# Substitutions in a minibinder against a bacterial peptidase M41 domain

The starting design was a 63-residue minibinder with an extended N-terminal loop and two helices, set against a bacterial peptidase M41 domain-containing protein.

Target: MSGDVQPADPHFRELGGGLLAMNEQRRWLREDDELLEMTAYHEAGHALMAFHVGARVRSMSLSPDADGRKERYAEVAVEWPRERFATREYQVKAIQVALAGPAAEMHHRGEPFHPGFVSEWAADWQAAWEATECLAHEPAQRIRLLEHWTSYVYQWLDRTEHWAALAAIVDHLLAHEHVEGSEIDDLVGPWLG

Starting binder: MMRLLELRYGKSMKELELDNLEIELEAIEYDLANGYDGSDNPKFDYKEEKKLIKKEIKEVKAE

Predicted starting complex, target first:
């Protein structure tokens, strides 16, 4: 059974202690070397945007390279203070976080593919789509919102300081296979602050 | 043939933020003009959200 980690969920999800949590896990075959770096950029996109919008990155991880397993995985866990984000603001910010994974891959590849047409990004797109339910009634308007926020996030990541912060997260994750939330603060703060 | 995202090059982050706020406002106004008032979701008050978005647009423009 492959249900070790749940996909990211930008909607309110109840946890004890007044926090909402979103987890995302991505898996790939070890032999596909380029997918390791691509995945690291994807997860770093989520983490950096979560930090930027005021959510909390709890942790990021990679499956241990030393275990030799055929399948590798990466994971990011984000927490949202429930009382702060019980409004439209939360939905907009959650969309930006969800789209930042694909946007980081787009930027890393240099190919700004529309994320609604990329099967590898379907979970992120679905999460963003669901978050638009309270923002607009008509599907065409919901798509328009997502396209504009994708463009916003992509261009935000394209800023030199922001990309440097993302690259710092990627380097740390690849080197140590784990990033604690407090380490995100240290890696990102000098570039954004 | 791959579908590409249309990027809005040449805009500052302030301009991109304003564009996003204006699109949010347009979506609410479109729904209202077509008879949807958002009342089926008690957590979201379209009238209040419209007011807040307009306020934020003014604040961003004044920066």
């Amino acid at each position: 059974m492959s249900g070790d980690v749940q996909p990211a969920d930008p909607h309110f999800r109840e946890l004890g202690g007044g926090l909402l949590a979103m987890n995302e896990q991505r898996r790939w075959l070890r032999e596909d070397d380029e997918l390791l770096e691509m995945t690291a950029y994807h997860e770093a996109g989520h983490a950096l945007m979560a930090f930027h919008v005021g959510a909390r990155v709890r942790s990021m991880s990679l499956s241990p390279d030393a275990d030799g397993r055929k399948e590798r995985y990466a994971e990011v866990a984000v927490e949202w203070p429930r009382e702060r984000f019980a409004t439209r603001e939360y939905q907009v910010k959650a969309i930006q976080v969800a789209l930042a994974g694909p946007a980081a891959e787009m930027h890393h590849r240099g190919e700004p593919f529309h994320p609604g047409f990329v099967s590898e990004w379907a979970a992120d797109w679905q999460a963003a789509w669901e978050a638009t339910e309270c923002l607009a009634h008509e599907p065409a308007q919901r798509i328009r919102l997502l396209e504009h926020w994708t463009s916003y996030v992509y261009q935000w990541l394209d800023r030199t300081e922001h990309w440097a912060a993302l690259a710092a997260i990627v380097d740390h994750l690849l080197a140590h296979e784990h990033v604690e939330g407090s380490e995100i603060d240290d890696l990102v703060g000098p570039w954004l602050g | 043939m791959m579908r590409l995202l249309e990027l809005r090059y040449g805009k500052s982050m302030k301009e991109l933020e304003l564009d996003n706020l204006e699109i949010e406002l347009e979506a609410i106004e479109y729904d209202l003009a077509n008879g949807y008032d958002g009342s089926d979701n008690p957590k979201f008050d379209y009238k209040e959200e419209k007011k807040l978005i307009k306020k934020e647009i003014k604040e961003v423009k004044a920066e």

The binder's loop paired its backbone with target Pro112 and Trp-free loop neighbour His114. Its first helix lay along the target helix bearing His148 and Tyr152, and its second reached target Arg88. All structures here were computed, so every effect on binding is a prediction, not a measurement.

## S12D+I23L

Binder Ser12 grazed target Arg159, while Ile23 rested against target Leu145 and His148. With S12D+I23L in place, the parent sequence (the best design so far) was predicted to remain the better binder. Leu23 added target Arg144, and Asp12 had no lasting partner. Neither change clearly explained the loss.

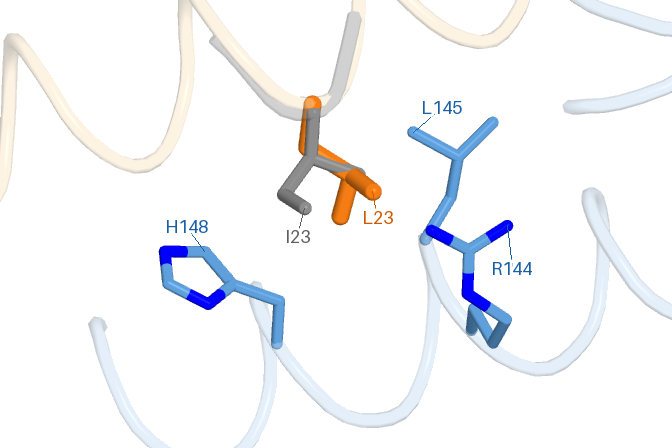
I23L, old side chain gray and new orange, with target Arg144, Leu145 and His148 in blue. Each close-up shows one of several predicted models, with close polar atoms joined by dashes; the description keeps to bonds found in a majority of the models.

## L4F+E24S

Binder Leu4 touched target Phe113; Glu24 formed a salt bridge with target Arg88 and lay against Trp149. The mutant showed reduced predicted binding. Phe4 kept the same partner, but Ser24 only brushed the target. Losing the charge pair may have outweighed contacts gained elsewhere.

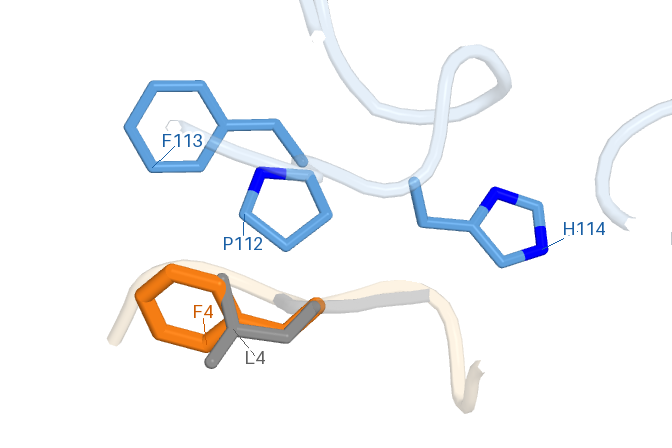
L4F beside target Pro112, Phe113 and His114.

## L7K+R8M

Binder Leu7 nestled among target Pro112, Ser151 and Tyr154, and Arg8 hydrogen-bonded to the target's His148 backbone. In the model, this mutant behaved as a compromised binder. The pose shifted, with Met8 on target Ser151 and Tyr152 and Lys7 disengaged. Lysine's charge probably suited leucine's largely nonpolar site poorly.

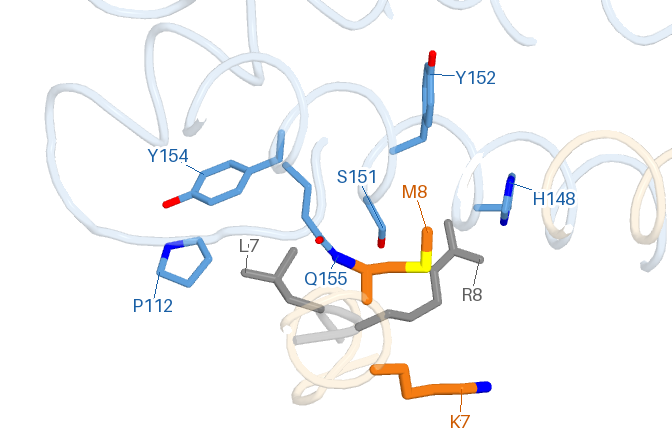
L7K+R8M near target Pro112, His148, Ser151, Tyr152 and Tyr154.

## E6K+E24R

Binder Glu6 skimmed target Ser151, and Glu24 paired with target Arg88. The sequence containing E6K+E24R was predicted to bind about as tightly as the parent sequence, which was retained. Lys6 made no stable contact. In a shifted pose, Arg24 bridged to target Glu89, perhaps replacing the old pair despite nearby target Lys93.

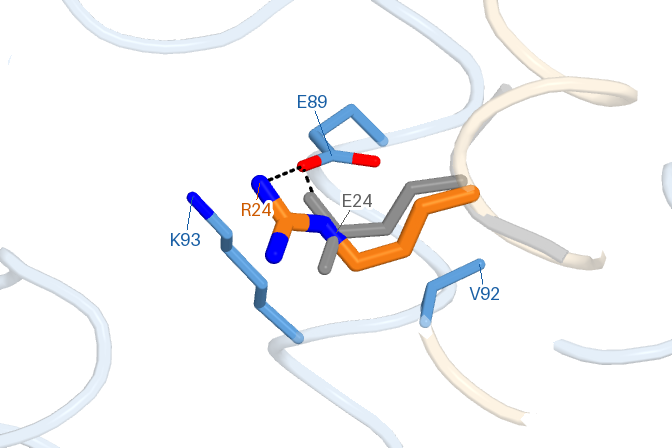
E24R with target Glu89, Val92 and Lys93, the old binder superposed on the new pose.

## R8I+I23V+E49Q

Binder Arg8 and Ile23 both met target His148, Ile23 also touched target Leu145, and Glu49 lay against target Arg88. The mutant was a weaker predicted hit than the parent sequence. It docked differently: Ile8 reached target Tyr154, Val23 moved to target Trp149, and Gln49 hardly reached target Glu89. The rearrangement obscured individual effects.

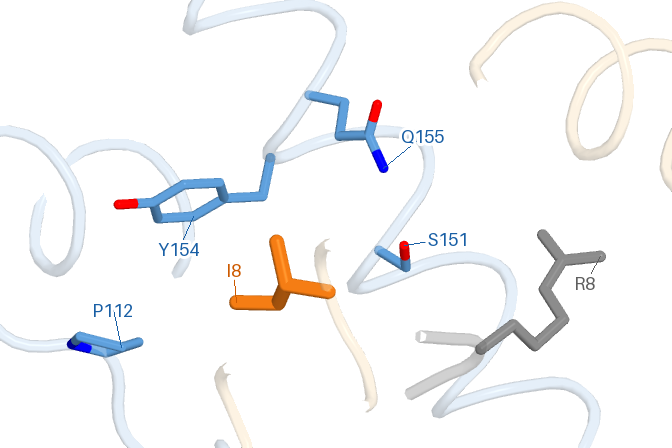
R8I with target Ser151, Tyr154 and Gln155, the old binder superposed on the new pose.

## L16A+E49F

Binder Leu16 contacted target Tyr152 and Gln155, and Glu49 contacted target Arg88. The predicted consequence was strengthened binding, and this mutant became the parent sequence. Ala16 retained target Tyr152, while Phe49 covered target Arg88 and Cys134. An aromatic ring may suit that patch, although the binder also gained backbone hydrogen bonds elsewhere, and neither substitution was tested alone.

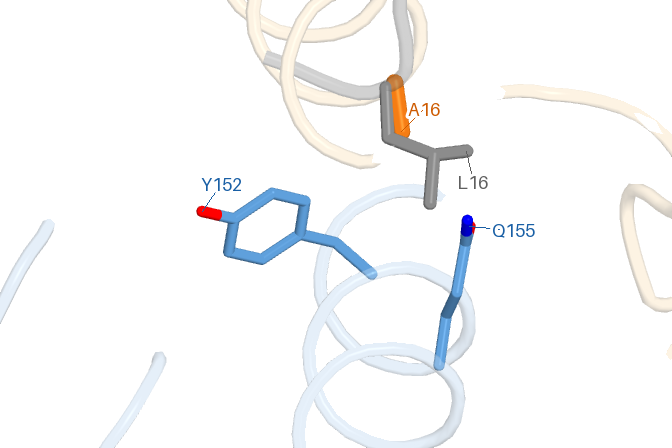
L16A beside target Tyr152 and Gln155.

## L5I+Y9K

Binder Leu5 bonded backbone to backbone with target Pro112 and touched target His114, Glu147, Thr150 and Ser151; Tyr9 had no regular partner. With L5I+Y9K, the parent sequence was outperformed in predicted binding, so both substitutions were carried forward. Ile5 kept the backbone bond and now leaned on target Pro112, while Lys9 remained free. Beta-branching may have favored the extended backbone.

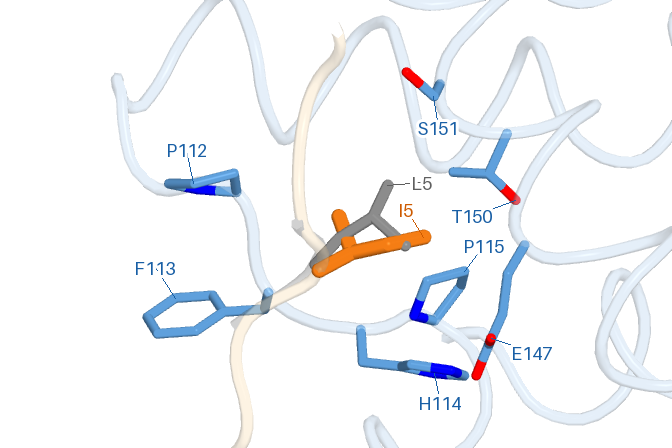
L5I among target Pro112, His114, Glu147 and Thr150.

## R8E+N20Y+E24D

Binder Arg8 hydrogen-bonded to target Ser151, Asn20 bonded to the target's His148 backbone, and Glu24 bridged to target Arg88. This mutant showed sharply reduced predicted binding. No reliable pose emerged. Tyrosine could have crowded the helix interface, and the shorter aspartate could have strained the salt bridge.

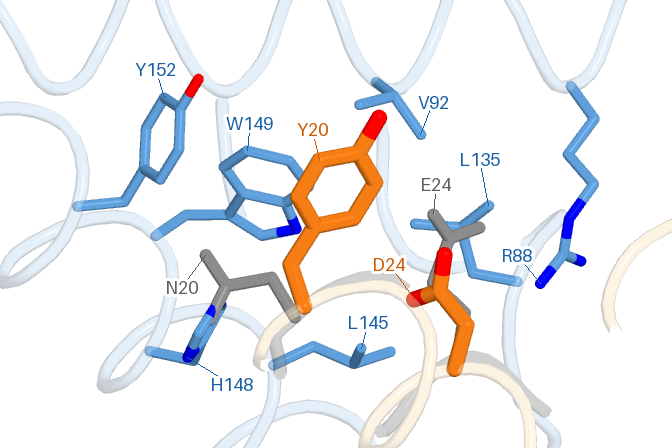
N20Y+E24D near target Arg88, Leu145, His148 and Trp149.

## R3S+L7K

Binder Arg3 paired its backbone with target His114 and touched target Phe117; Leu7 occupied the site beside target Tyr154. The mutant behaved as a severely compromised binder in the model. The pose moved, neither new residue held a contact, and binder Ile5 lost its bond to target Pro112, suggesting that the loop had come loose.

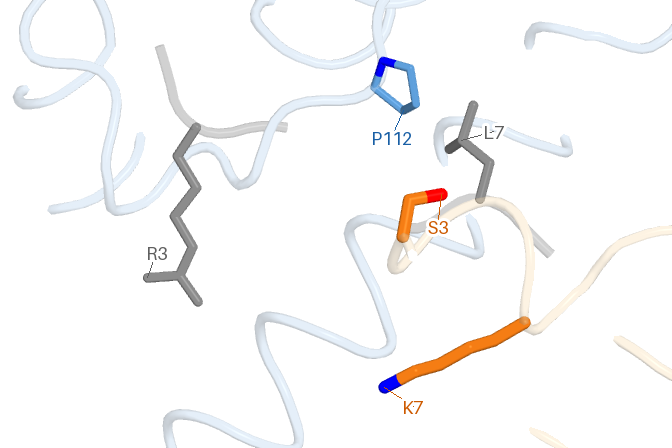
R3S+L7K with target Pro112, the old binder superposed on the new pose.

## L7T+D31H

Binder Leu7 lay against target Pro112, Ser151 and Tyr154, while Asp31 hydrogen-bonded to the target's His137 backbone. This sequence was predicted to bind far more loosely and could not be placed with confidence. Replacing a hydrophobic side chain and a good hydrogen-bond acceptor may have loosened both ends of the interface.

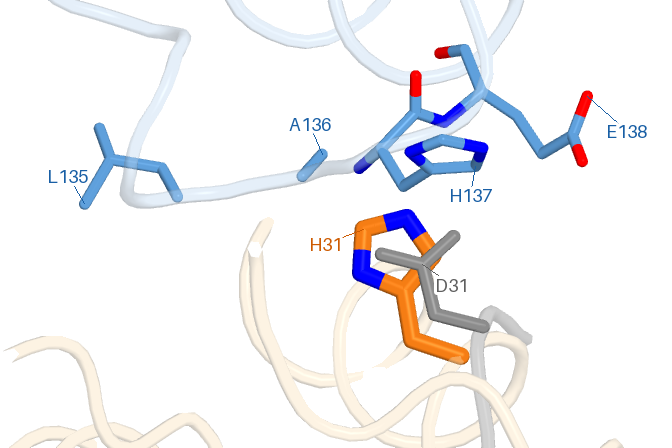
D31H near target Ala136, His137 and Glu138, the mutant superposed on the earlier pose.

## I5L+M13L+E24P

Binder Ile5 adjoined target Pro112, Met13 touched target Tyr152, Gln155, Trp156 and Arg159, and Glu24 paired with target Arg88. The mutant was a far weaker predicted hit, with no dependable pose. Proline was the likeliest cause, since it both removes the charge and tends to break helices.

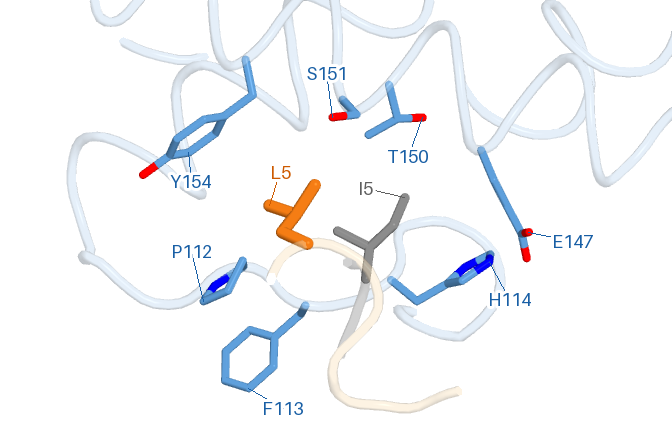
I5L near target Pro112, His114 and Thr150, the mutant superposed on the earlier pose.

## I5L+I23V+Y30E

Binder Ile5 bonded to target Pro112, Ile23 met target Arg144, Leu145 and His148, and Tyr30 touched target Glu138. The computed consequence was weakened binding. Val23 kept its partners and Glu30 hydrogen-bonded to target Gln141, but Leu5 only grazed target Pro112. That lost loop pairing plausibly contributed, although leucine had supported it in the starting design.

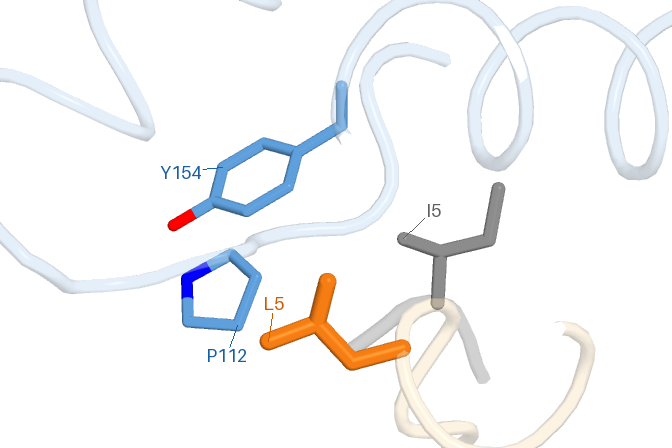
I5L with target Pro112 and Tyr154, the old binder superposed on the new pose.

## R3A+E26Q+D31K

Binder Arg3 contacted target His114 and Phe117, Glu26 bridged to target Arg144, and Asp31 bonded to target His137. With these substitutions, the parent sequence was predicted to remain much the better binder. The mutant's placement was uncertain. Glutamine cannot form the salt bridge, and lysine's side chain cannot accept a hydrogen bond, so lost polar anchors were a likely factor.

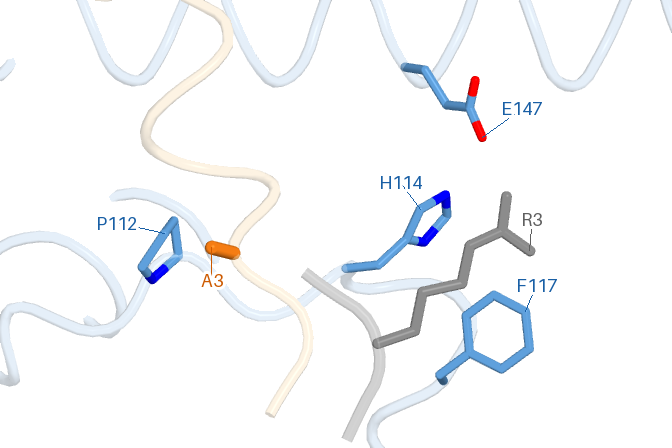
R3A near target His114 and Phe117, the mutant superposed on the earlier pose.

## A16I+E17K+I23V

Binder Ala16 touched target Tyr152, which Glu17 scarcely reached, and Ile23 met target Arg144, Leu145 and His148. The mutant showed improved predicted binding and became the parent sequence. Ile16 spanned target Tyr152 and Gln155, Lys17 settled against the same tyrosine, and Val23 preserved isoleucine's contacts. Fuller packing around the ring may have helped, though no substitution was isolated.

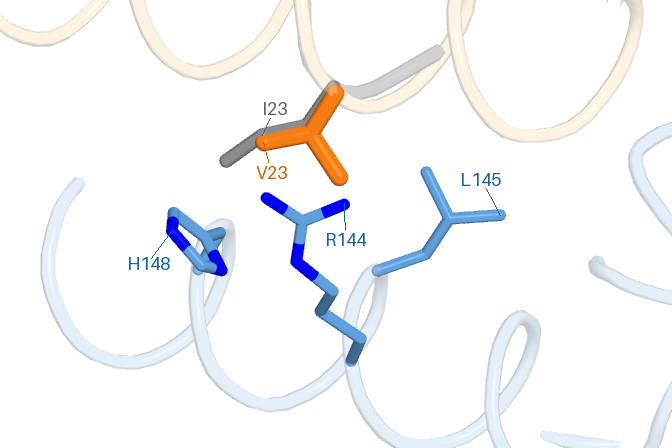
I23V beside target Arg144, Leu145 and His148.

## L4V+Y30H

Binder Leu4 rested on target Pro112 and Phe113, and Tyr30 on target Glu138. In the model, the mutant behaved as a badly compromised binder. Both side chains were smaller and may have lost reach, but without a trustworthy pose the cause stayed unresolved.

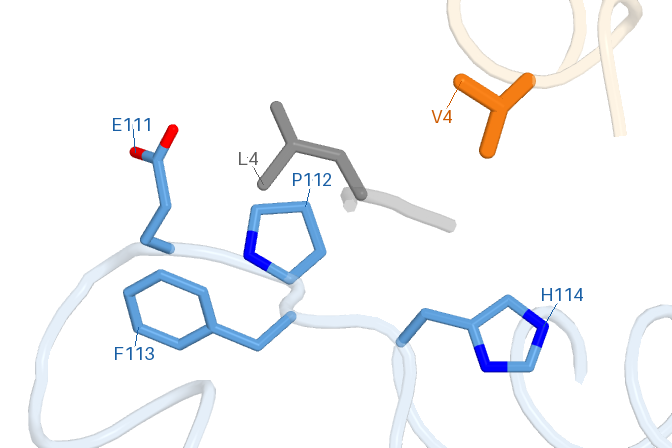
L4V near target Pro112 and Phe113, the mutant superposed on the earlier pose.

## I5V+D31K

Binder Ile5 bonded to target Pro112 and sat among target His114, Pro115, Glu147, Thr150 and Ser151; Asp31 held the target's His137 backbone. This sequence was predicted to bind far more loosely, and no convincing pose formed. Valine may have underfilled its site, and every mutant replacing binder Asp31 had similarly lacked a clear pose.

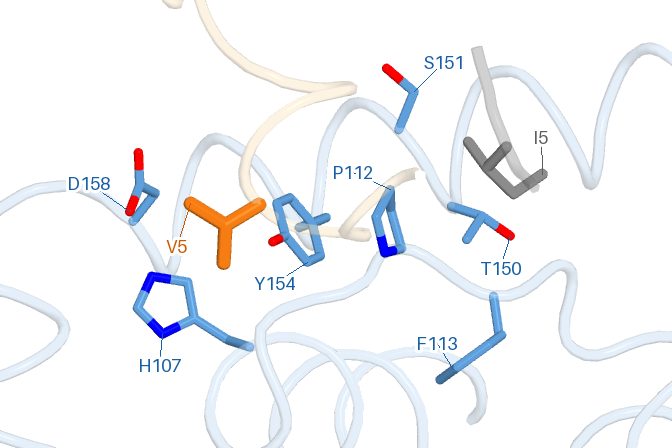
I5V near target Pro112, Thr150 and Ser151, the mutant superposed on the earlier pose.

## The final design and what the target favors

The best design came from the A16I+E17K+I23V mutant. It differed from the start by L5I+Y9K+L16I+E17K+I23V+E49F and was predicted to bind far better, with a confidently modelled interface.

Final binder: MMRLIELRKGKSMKEIKLDNLEVELEAIEYDLANGYDGSDNPKFDYKEFKKLIKKEIKEVKAE

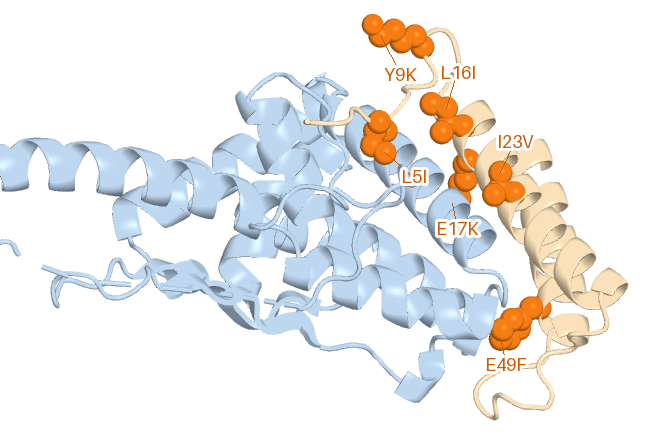
The final complex, target pale blue and binder pale orange, with side chains changed from the start as orange spheres.

Because substitutions always came in groups, individual preferences remained inferences. The predictions favored an extended binder loop whose backbone at positions 3 and 5 paired with target His114 and Pro112, supported by hydrophobic Leu4, Ile5 and Leu7. On the binder's helices, they favored Met13, Ile16 and Lys17 around target Tyr152, a beta-branched residue at 23 against target Leu145 and His148, and aromatic Phe49 against target Arg88 and Cys134.

The favored polar anchors were binder Asn20 and Asp31, bonding to the target backbone at His148 and His137, and binder Glu24 and Glu26, pairing with target Arg88 and Arg144. Arginine at 24 was tolerated in a mutant where it found another partner. On the binder, the predictions argued against polar or charged residues at 7, shorter side chains at 4 or 5, a bulky ring at 20, proline in the first helix, and replacing Arg8, Tyr30 or Asp31.